The target is a response regulator transcription factor from Enterococcus, possibly just one domain of the full protein. Its site is mostly helical and rich in acidic side chains, with aromatic and aliphatic residues among them and loops alongside. The binder is an antibody Fv.

Target: MRTEKILVVDDDAAVRRLIWKALQSTGILIYQSESIEKTKDIVSRVTFDLFILDDNLERDSDGYYLVQMIREKYPLVPIIFFSSKKEEEDIIAALEMGVDSYITKPFSLNVFKAQVIASLNRARMIRKQLNV

Starting design: VH: EVQLVQSGAEVKKPGESLKISCKGSGYLFIAFPMHWVRQAPGQRLEWMGSITTVNGVTAYNQKFKDRFVFSLDTSVSTAYLQISSLKAEDTAVYYCARANPGALAYWGQGTTVTVSS VL: DIQMTQSPSSVSASVGDRVTITCSASQGIRPRLNWYQQKPGKAPKLLIYHARYLQSGVPSRFSGSGSGTDFTLTISSLQPEDFATYYCQYMSLSSSTFGGGTKLEIK

The two are predicted to dock like this:
């Protein structure tokens, strides 16, 4: 069984550290990025099993650029949006753009960890069924 | 490299039928919906509808729900547009386009259909 | 149903000019708006998605802005290859509407 890799993209270092700590016990390798450019560089060199994205980075809604870029290379890999926006239309827009889950800030660490693990488990099952 | 290759031009008479093919390559076909877009001579682009490639679920623009049928053969990574009971106003270029979420990122070269008596 | 009104319907400009094209939706669409370029006899090419993001391979002289109902495509320094027709598009999961197009011609 190979070690799975998650990329966390958020410009807030405290949020990235919190996510890293929440997932430490899973044995999953957690990569971090604070920017679009660093994300492009990492994704060009490393294959990921799940993405956790903030919708706001350098500018409002920069997360949607990342979703489009990721979906081009990873049509089946889970994308979790992690956002302070709670309006129904913001949640609908993210889901329409192809994210698999939307988690609002503030969040429960235990619920967040459970959602990440559930997403990875489903992704594993899909890959096995498609033989990929 | 992502490519969408459509079947060749058609010249038809009113009342006939045709079936346009759109073969996708360079990507996992079932991962992206296929859309159909029409452009009559000198006119704007018109969205005709879409088909979800994993399960064949369709969404049609109301204007095109009666004589236009989308279908798939996933074993050969191909989407089809069938037009029945052709009319002169069906004269147009028909495009297939692969949807990335939120946008039509890749387009076929278009299939020119001419319907004349 | 959402209507897309695009203006102007045509514009004459010279190489090097700054050109602005607008698109208005009949109701708020958030940034579900795309811009396409189409040259005669060719398929449309995606330029801008989600109101402001450049598609891969699109020159940086193209930019998009706007939200809600009013959106703008700007070409900062027009090049010979930019003479074409430009379309905006609203797109959701189950429906889409194109604007009427703006033909950009050489002056």
């Amino acid at each position: 069984m190979r070690t799975e890799k998650i990329l966390v993209v958020d410009d807030d270092a405290a949020v990235r550290r919190l996510i890293w700590k929440a997932l430490q016990s899973t044995g999953i390798l957690i990569y971090q990025s604070e920017s679009i450019e660093k994300t492009k560089d990492i994704v060009s060199r490393v294959t990921f099993d799940l993405f956790i994205l903030d919708d706001n980075l350098e500018r409002d809604s920069d997360g949607y650029y990342l979703v489009q870029m990721i979906r081009e290379k990873y049509p089946l890999v889970p994308i979790i949006f992690f956002s302070s926006k709670k309006e129904e239309e913001d949640i609908i827009a993210a889901l329409e753009m192809g994210v698999d889950s939307y988690i609002t800030k503030p969040f429960s660490l235990n619920v967040f960890k459970a959602q990440v693990i559930a997403s990875l488990n489903r992704a594993r099952m899909i890959r096995k069924q498609l033989n990929v | 490299e992502v490519q969408l290759v459509q079947s060749g031009a058609e010249v038809k008479k009113p009342g006939e039928s045709l079936k346009i093919s759109c073969k996708g390559s360079g990507y996992l076909f079932i991962a992206f919906p296929m859309h159909w877009v029409r452009q009559a001579p000198g006119q704007r682009l018109e969205w005709m509808g879409s088909i979800t490639t994993v399960n064949g679920v369709t969404a049609y623009n109301q204007k095109f729900k009666d004589r236009f049928v989308f279908s798939l053969d996933t074993s050969v990574s191909t989407a089809y547009l069938q037009i029945s009971s052709l009319k002169a106003e069906d004269t147009a270029v028909y495009y297939c386009a692969r949807a990335n979420p939120g946008a039509l990122a890749y387009w076929g070269q278009g299939t020119t259909v001419t319907v004349s008596s | 149903d959402i209507q897309m009104t695009q203006s102007p319907s045509s514009v004459s400009a010279s190489v090097g000019d700054r050109v602005t094209i607008t698109c208005s939706a009949s109701q708020g669409i958030r940034p579900r708006l795309n811009w396409y370029q189409q040259k005669p006899g060719k398929a449309p090419k995606l330029l801008i998605y989600h109101a402001r993001y450049l598609q891969s391979g699109v020159p940086s002289r193209f930019s998009g802005s706007g939200s809600g109902t009013d959106f703008t495509l700007t070409i900062s320094s027009l090049q010979p290859e930019d003479f074409a027709t430009y379309y905006c598009q609203y797109m959701s999961l189950s429906s889409s509407t194109f604007g009427g197009g703006t033909k950009l011609e050489i002056k």

Numbering runs sequentially along each chain, without an antibody numbering scheme. Binder residues are marked heavy-chain or light-chain; unmarked residues belong to the target. All structures and outcomes here are computational, with each verdict resting on a predicted interface rather than an assay. Each mutant is compared with the reference, the best design so far, which is initially the starting design.

## Mutant 1

This mutant has alanine in place of heavy-chain Leu28, which packs against Leu76, and histidine in place of light-chain Arg52. The arginine pairs with Asp62, hydrogen-bonds to the Asp60 backbone and lies against the like-charged Arg59.

It ranks lower, with no reliable binding mode. Both side chains shorten and histidine is mostly neutral, so lost packing or lost charge pairing could be responsible.

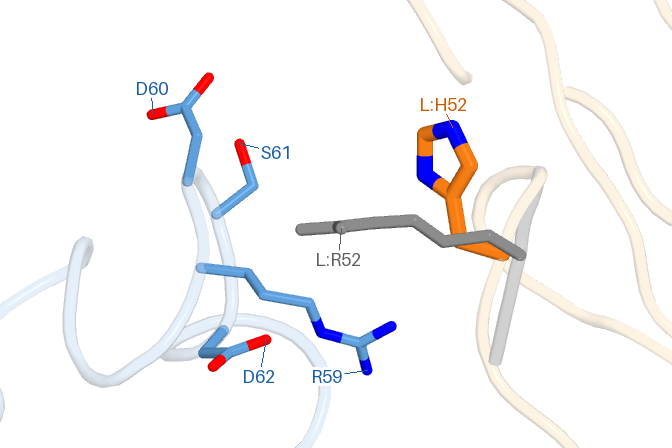
Histidine in place of light-chain Arg52, laid onto the reference's pose near Arg59, Asp60 and Asp62, with the old side chain gray, the new one orange and target residues blue. In every panel, a dashed line is a polar contact in that particular model; the text counts only contacts that most of the models share.

## Mutant 2

The edits are serine in place of heavy-chain Gly102, which grazes Met97, and tyrosine in place of light-chain Leu93, which rests on Glu96.

The pair underperforms in silico, and its placement is uncertain. Added bulk near these neighboring target residues may be hard to accommodate.

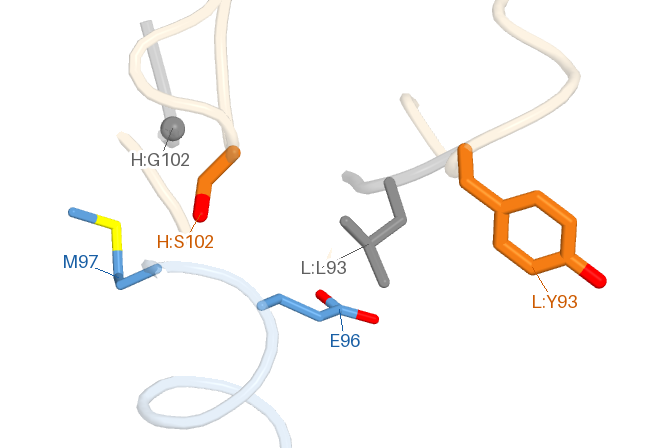
Serine in place of heavy-chain Gly102 and tyrosine in place of light-chain Leu93, with Glu96 and Met97.

## Mutant 3

Leucine appears in place of both heavy-chain Pro101 and light-chain Arg52, the partner of Asp62. The proline sits against Arg71, Met97 and Gly98, and its backbone hydrogen-bonds to Gln68.

Binding is predicted to be much weaker, and no dependable pose emerges. Proline's ring may shape heavy-chain CDR3 to fit, while leucine cannot reproduce arginine's polar contacts.

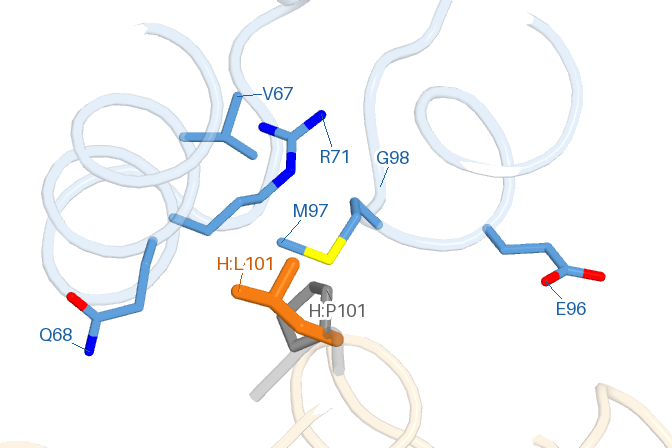
Leucine in place of heavy-chain Pro101, with Gln68, Arg71, Met97 and Gly98.

## Mutant 4

Here we have isoleucine in place of heavy-chain Phe32, which contacts Pro75, and arginine in place of light-chain His50, which contacts Tyr64 and Met97.

The mutant ranks far lower and cannot be positioned with confidence. Both edits remove rings from largely nonpolar patches. An acidic site need not welcome positive charge everywhere.

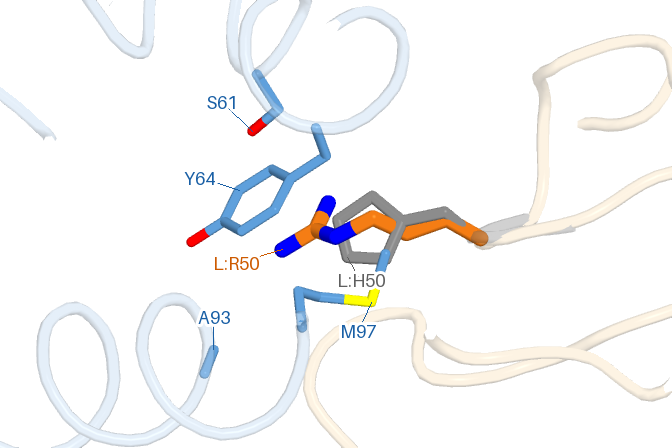
Arginine in place of light-chain His50, laid onto the reference's pose near Tyr64 and Met97.

## Mutant 5

Serine goes in place of light-chain Tyr53, and aspartate in place of light-chain Ser92. The tyrosine packs on Tyr65 and hydrogen-bonds to Asp62 and the Ser61 backbone; the original serine only brushes Glu96.

These edits are expected to reduce affinity, and the pose is unresolved. Losing the ring and placing a negative charge near Glu96 are both plausible costs.

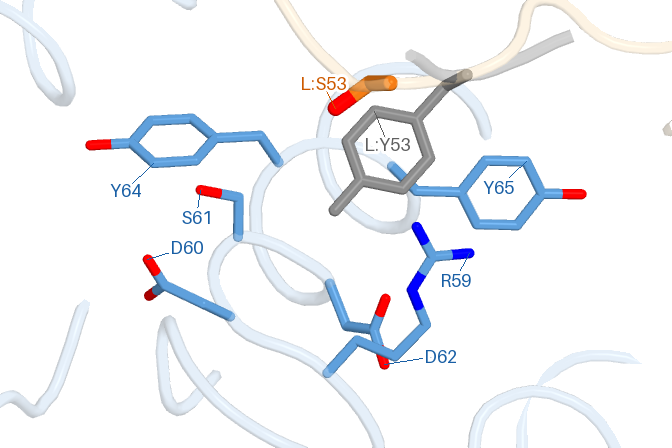
Serine in place of light-chain Tyr53, with Ser61, Asp62 and Tyr65.

## Mutant 6

Leucine stands in place of heavy-chain Ile30, which touches Leu130. The light chain takes tryptophan in place of Arg30, aspartate in place of Arg32 and alanine in place of Leu93. Together the arginines form salt bridges with Glu89, Asp90 and Glu96, and light-chain Leu93 leans on Glu96.

The mutant underperforms badly in silico, with no trustworthy pose. A likely contributor is that light-chain CDR1 turns from positive to negative opposite an acidic cluster.

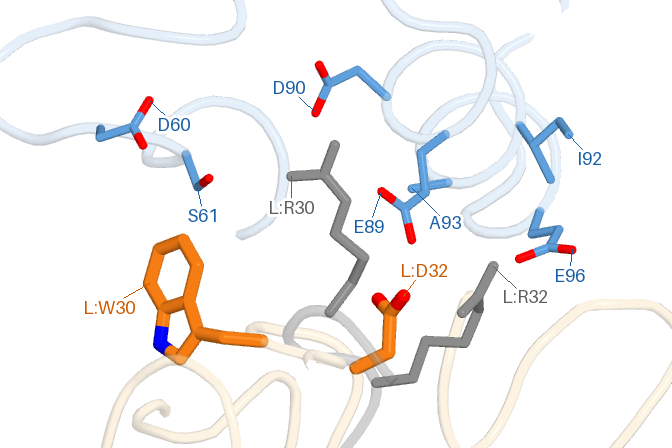
Aspartate in place of light-chain Arg32 and tryptophan in place of light-chain Arg30, with Glu89, Asp90 and Glu96.

## Mutant 7

This mutant combines tryptophan in place of heavy-chain Gly102, at the edge of Met97, with glutamine in place of light-chain Arg52, beside Asp60 and Asp62.

It is predicted to bind far more weakly, in no well-defined orientation. Tryptophan may crowd the loop, and glutamine can hydrogen-bond but offers no charge.

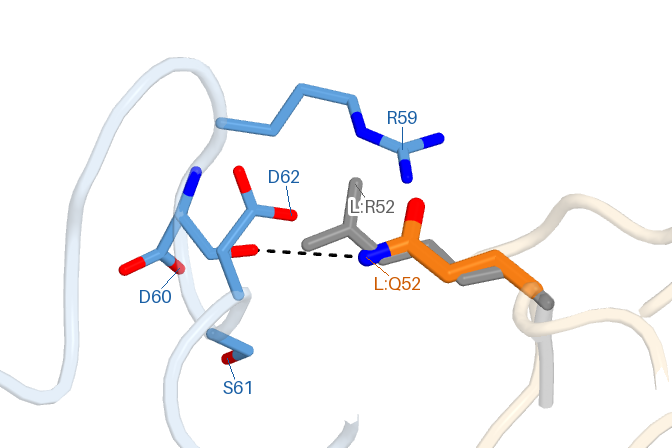
Glutamine in place of light-chain Arg52, with Arg59, Asp60 and Asp62.

## Mutant 8

The edits put isoleucine in place of heavy-chain Leu28, the neighbor of Leu76, and histidine in place of light-chain Ser92, which skims Glu96.

The ranking falls steeply, and the model finds no convincing pose. The original contacts do not explain so large a drop.

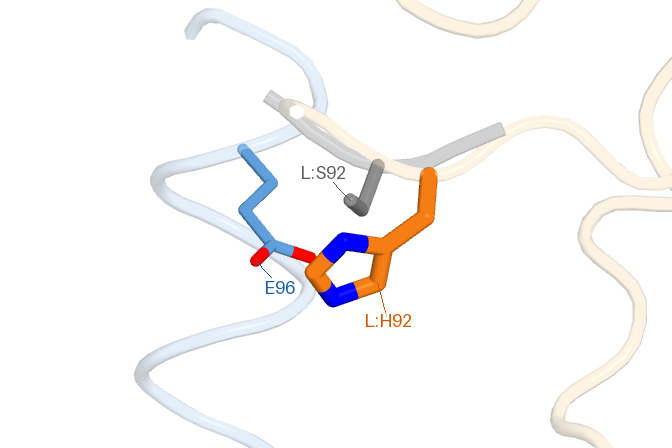
Histidine in place of light-chain Ser92, with Glu96.

## Mutant 9

The heavy chain receives glycine in place of Ala31 and isoleucine in place of Ala103. The first alanine packs against Pro75, while the second hardly reaches Gln68.

This mutant outperforms the reference in silico and replaces it, carrying both edits forward. The isoleucine now packs on Gln68, possibly outweighing the glycine's fainter contact with Pro75. Elsewhere, heavy-chain Val54 reaches Leu130 and the light-chain CDR1 arginines shift toward Glu96. Light-chain Arg52 and Tyr53 lose their bonds to Asp62, suggesting that these are not indispensable.

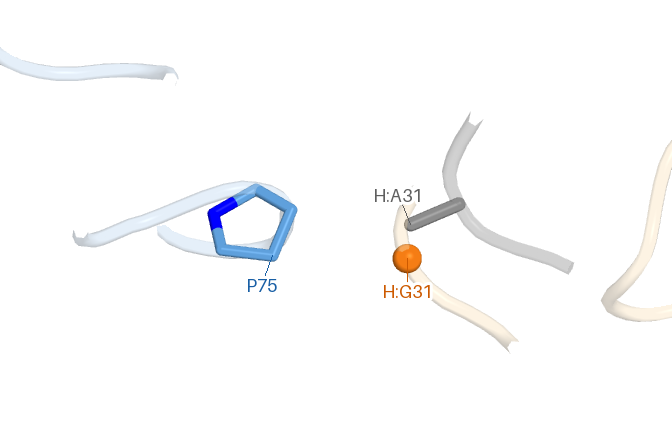
Glycine in place of heavy-chain Ala31, with Pro75.

## Mutant 10

Aspartate goes in place of heavy-chain Asn100, which hydrogen-bonds to Glu72. The light chain has isoleucine in place of Arg32, histidine in place of Tyr49 and asparagine in place of Arg52. These residues respectively engage Glu96 and Met97, pack on Gln68, and bond to the Asp60 backbone.

A large loss of affinity is expected, and the binding mode is unclear. Removing positive charges while setting a carboxylate beside Glu72 probably spoils the electrostatic match.

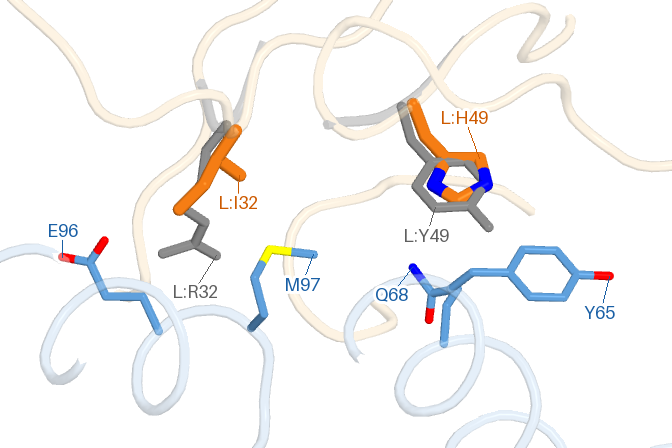
Isoleucine in place of light-chain Arg32 and histidine in place of light-chain Tyr49, laid onto the reference's pose near Gln68, Glu96 and Met97.

## Mutant 11

We now consider alanine in place of heavy-chain Thr53 and isoleucine in place of light-chain Pro31. Neither original residue touches the target consistently.

Tighter binding is predicted, and both edits enter the new reference. The alanine stays out of contact, but the isoleucine packs on Tyr64 and Met97. Covering that nonpolar patch is the likelier explanation, although the edits are not tested apart. The neighboring light-chain arginines also recover salt bridges, Arg30 with Asp90 and Arg32 with Glu89, while giving up some bonding to Glu96.

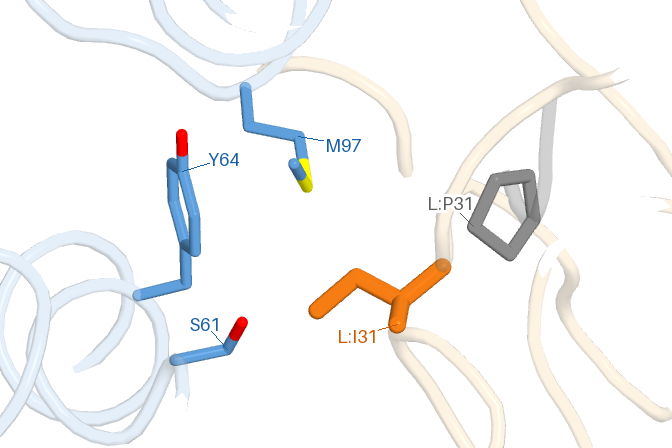
Isoleucine in place of light-chain Pro31, with Tyr64 and Met97.

## Mutant 12

This mutant carries glycine in place of heavy-chain Pro101, seated on Arg71, Met97 and Gly98, and leucine in place of light-chain Ile29, which just reaches Glu89.

It ranks lower. The glycine only grazes Glu96 and Met97, and the leucine makes no lasting contact. Despite some new packing elsewhere, heavy-chain Ile30 and Val54 leave Leu130, and heavy-chain Tyr106 loses its hydrogen bond to Glu72. With mutant 3, this suggests that proline's compact, rigid shape matters.

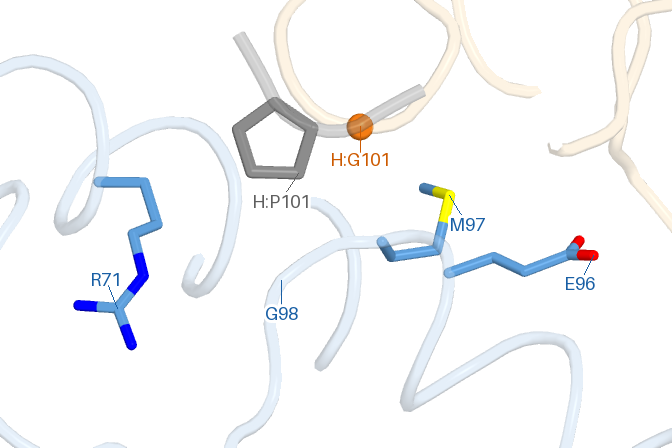
Glycine in place of heavy-chain Pro101, with Arg71, Glu96, Met97 and Gly98.

## Mutant 13

Leucine stands in place of heavy-chain Val54, which contacts Leu130. The light chain takes phenylalanine in place of Tyr53, leucine in place of Met91 and glycine in place of Ser96. In the current reference, the tyrosine bonds to Asp62 and packs on Tyr65, the methionine brushes Glu96, and the serine has no stable partner.

The combination is expected to enhance affinity and becomes the reference with all four edits. Heavy-chain Leu54 keeps the Leu130 contact, and light-chain Phe53 packs on both Tyr64 and Tyr65; the other new residues make no steady contact. No edit can be credited alone, but comparison with mutant 5 suggests that the ring at light-chain position 53 matters more than the hydroxyl.

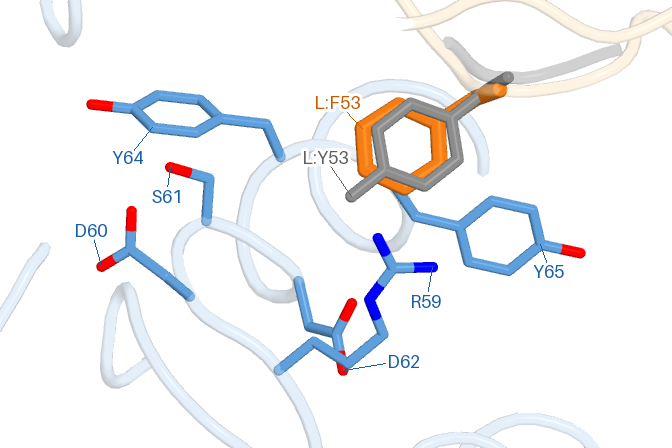
Phenylalanine in place of light-chain Tyr53, with Asp62, Tyr64 and Tyr65.

## Mutant 14

The heavy-chain edits are asparagine in place of Arg98, which pairs with Glu72, and histidine in place of Gly102, which skims Glu96. The light-chain edits are phenylalanine in place of Tyr49, on Gln68, and isoleucine in place of Arg52, again paired with Asp62.

The mutant ranks far lower. The histidine packs on Glu96 and Met97, and the phenylalanine on Tyr65 and Gln68. However, both salt bridges disappear, and heavy-chain Asn100 loses hold of Gln68. The added packing apparently cannot repay these polar losses.

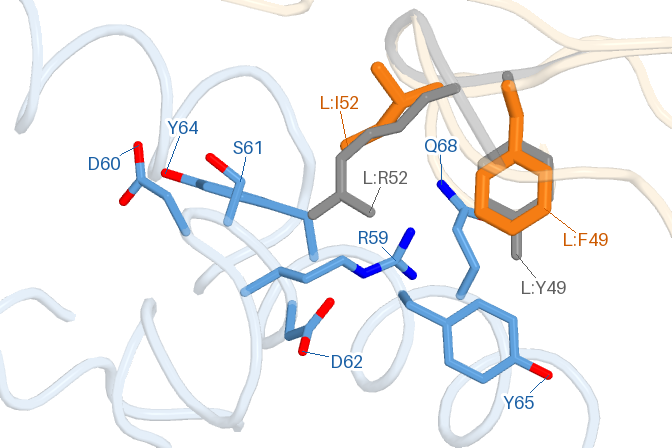
Isoleucine in place of light-chain Arg52 and phenylalanine in place of light-chain Tyr49, with Asp60, Asp62, Tyr65 and Gln68.

## Mutant 15

The heavy chain has leucine in place of Gly31, phenylalanine in place of Ile103 and aspartate in place of Tyr106. These residues respectively graze Pro75, pack on Gln68 and hydrogen-bond to Glu72. Lysine goes in place of light-chain Arg30, the partner of Asp90.

The mutant underperforms in silico. Lysine preserves the salt bridge, phenylalanine still meets Gln68, and leucine packs on Pro75 and Leu76. The aspartate, however, loses contact, and heavy-chain Arg98 parts from Glu72, so extra negative charge here is a likely cause. Heavy-chain Phe32 and Leu54 also lose their packing.

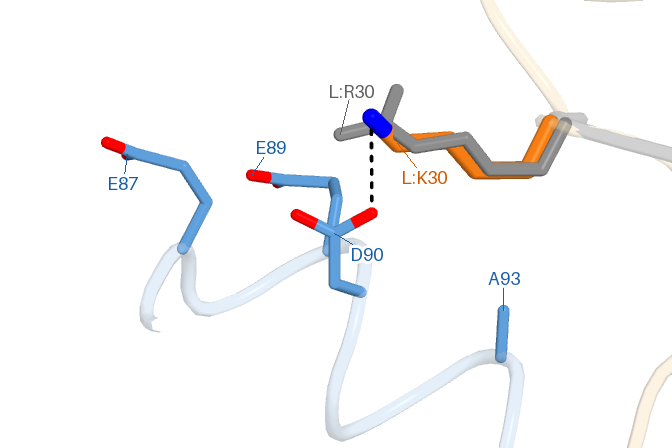
Lysine in place of light-chain Arg30, with Glu89, Asp90 and Ala93.

## The final design

Mutant 13 is the best overall. It ranks far above the start and has a confidently predicted interface. It accumulates heavy-chain Gly31, Ala53, Leu54 and Ile103, and light-chain Ile31, Phe53, Leu91 and Gly96.

Final design: VH: EVQLVQSGAEVKKPGESLKISCKGSGYLFIGFPMHWVRQAPGQRLEWMGSITALNGVTAYNQKFKDRFVFSLDTSVSTAYLQISSLKAEDTAVYYCARANPGILAYWGQGTTVTVSS VL: DIQMTQSPSSVSASVGDRVTITCSASQGIRIRLNWYQQKPGKAPKLLIYHARFLQSGVPSRFSGSGSGTDFTLTISSLQPEDFATYYCQYLSLSSGTFGGGTKLEIK

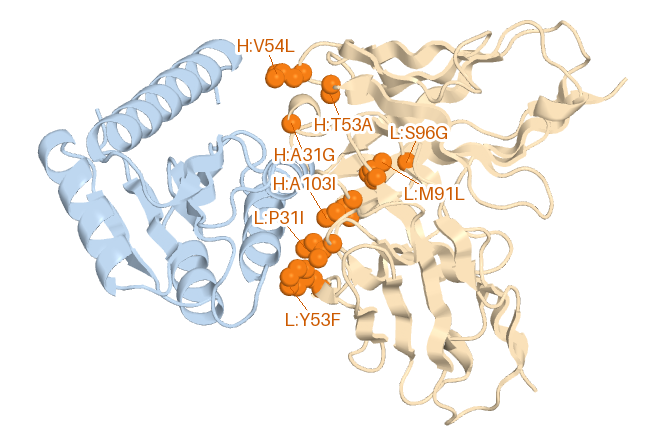
The whole final complex, with the target pale blue, the binder pale orange and side chains that differ from the start as orange spheres.

## What this target wants

The predictions favor positive and hydrogen-bonding side chains opposite the target's acids. Light-chain Arg30 and Arg32 face Glu89, Asp90 and Glu96, and light-chain Arg52 faces Asp60 and Asp62. Heavy-chain Arg98, Asn100 and Tyr106 converge on Glu72.

They also favor well-fitted nonpolar packing. Light-chain Ile31, His50 and Phe53 cover the patch of Tyr64, Tyr65 and Met97. Heavy-chain Pro101 sits against Arg71, Met97 and Gly98, while heavy-chain Ile103 and light-chain Tyr49 meet Gln68. Heavy-chain Phe32 covers Pro75, and heavy-chain Ile30 and Leu54 cover Leu130.

The predictions argue against adding carboxylates near the acidic residues, trading the interface arginines for uncharged side chains, replacing heavy-chain Pro101 or enlarging heavy-chain Gly102. Because every mutant combines edits, these preferences are inferences from recurring patterns rather than isolated effects.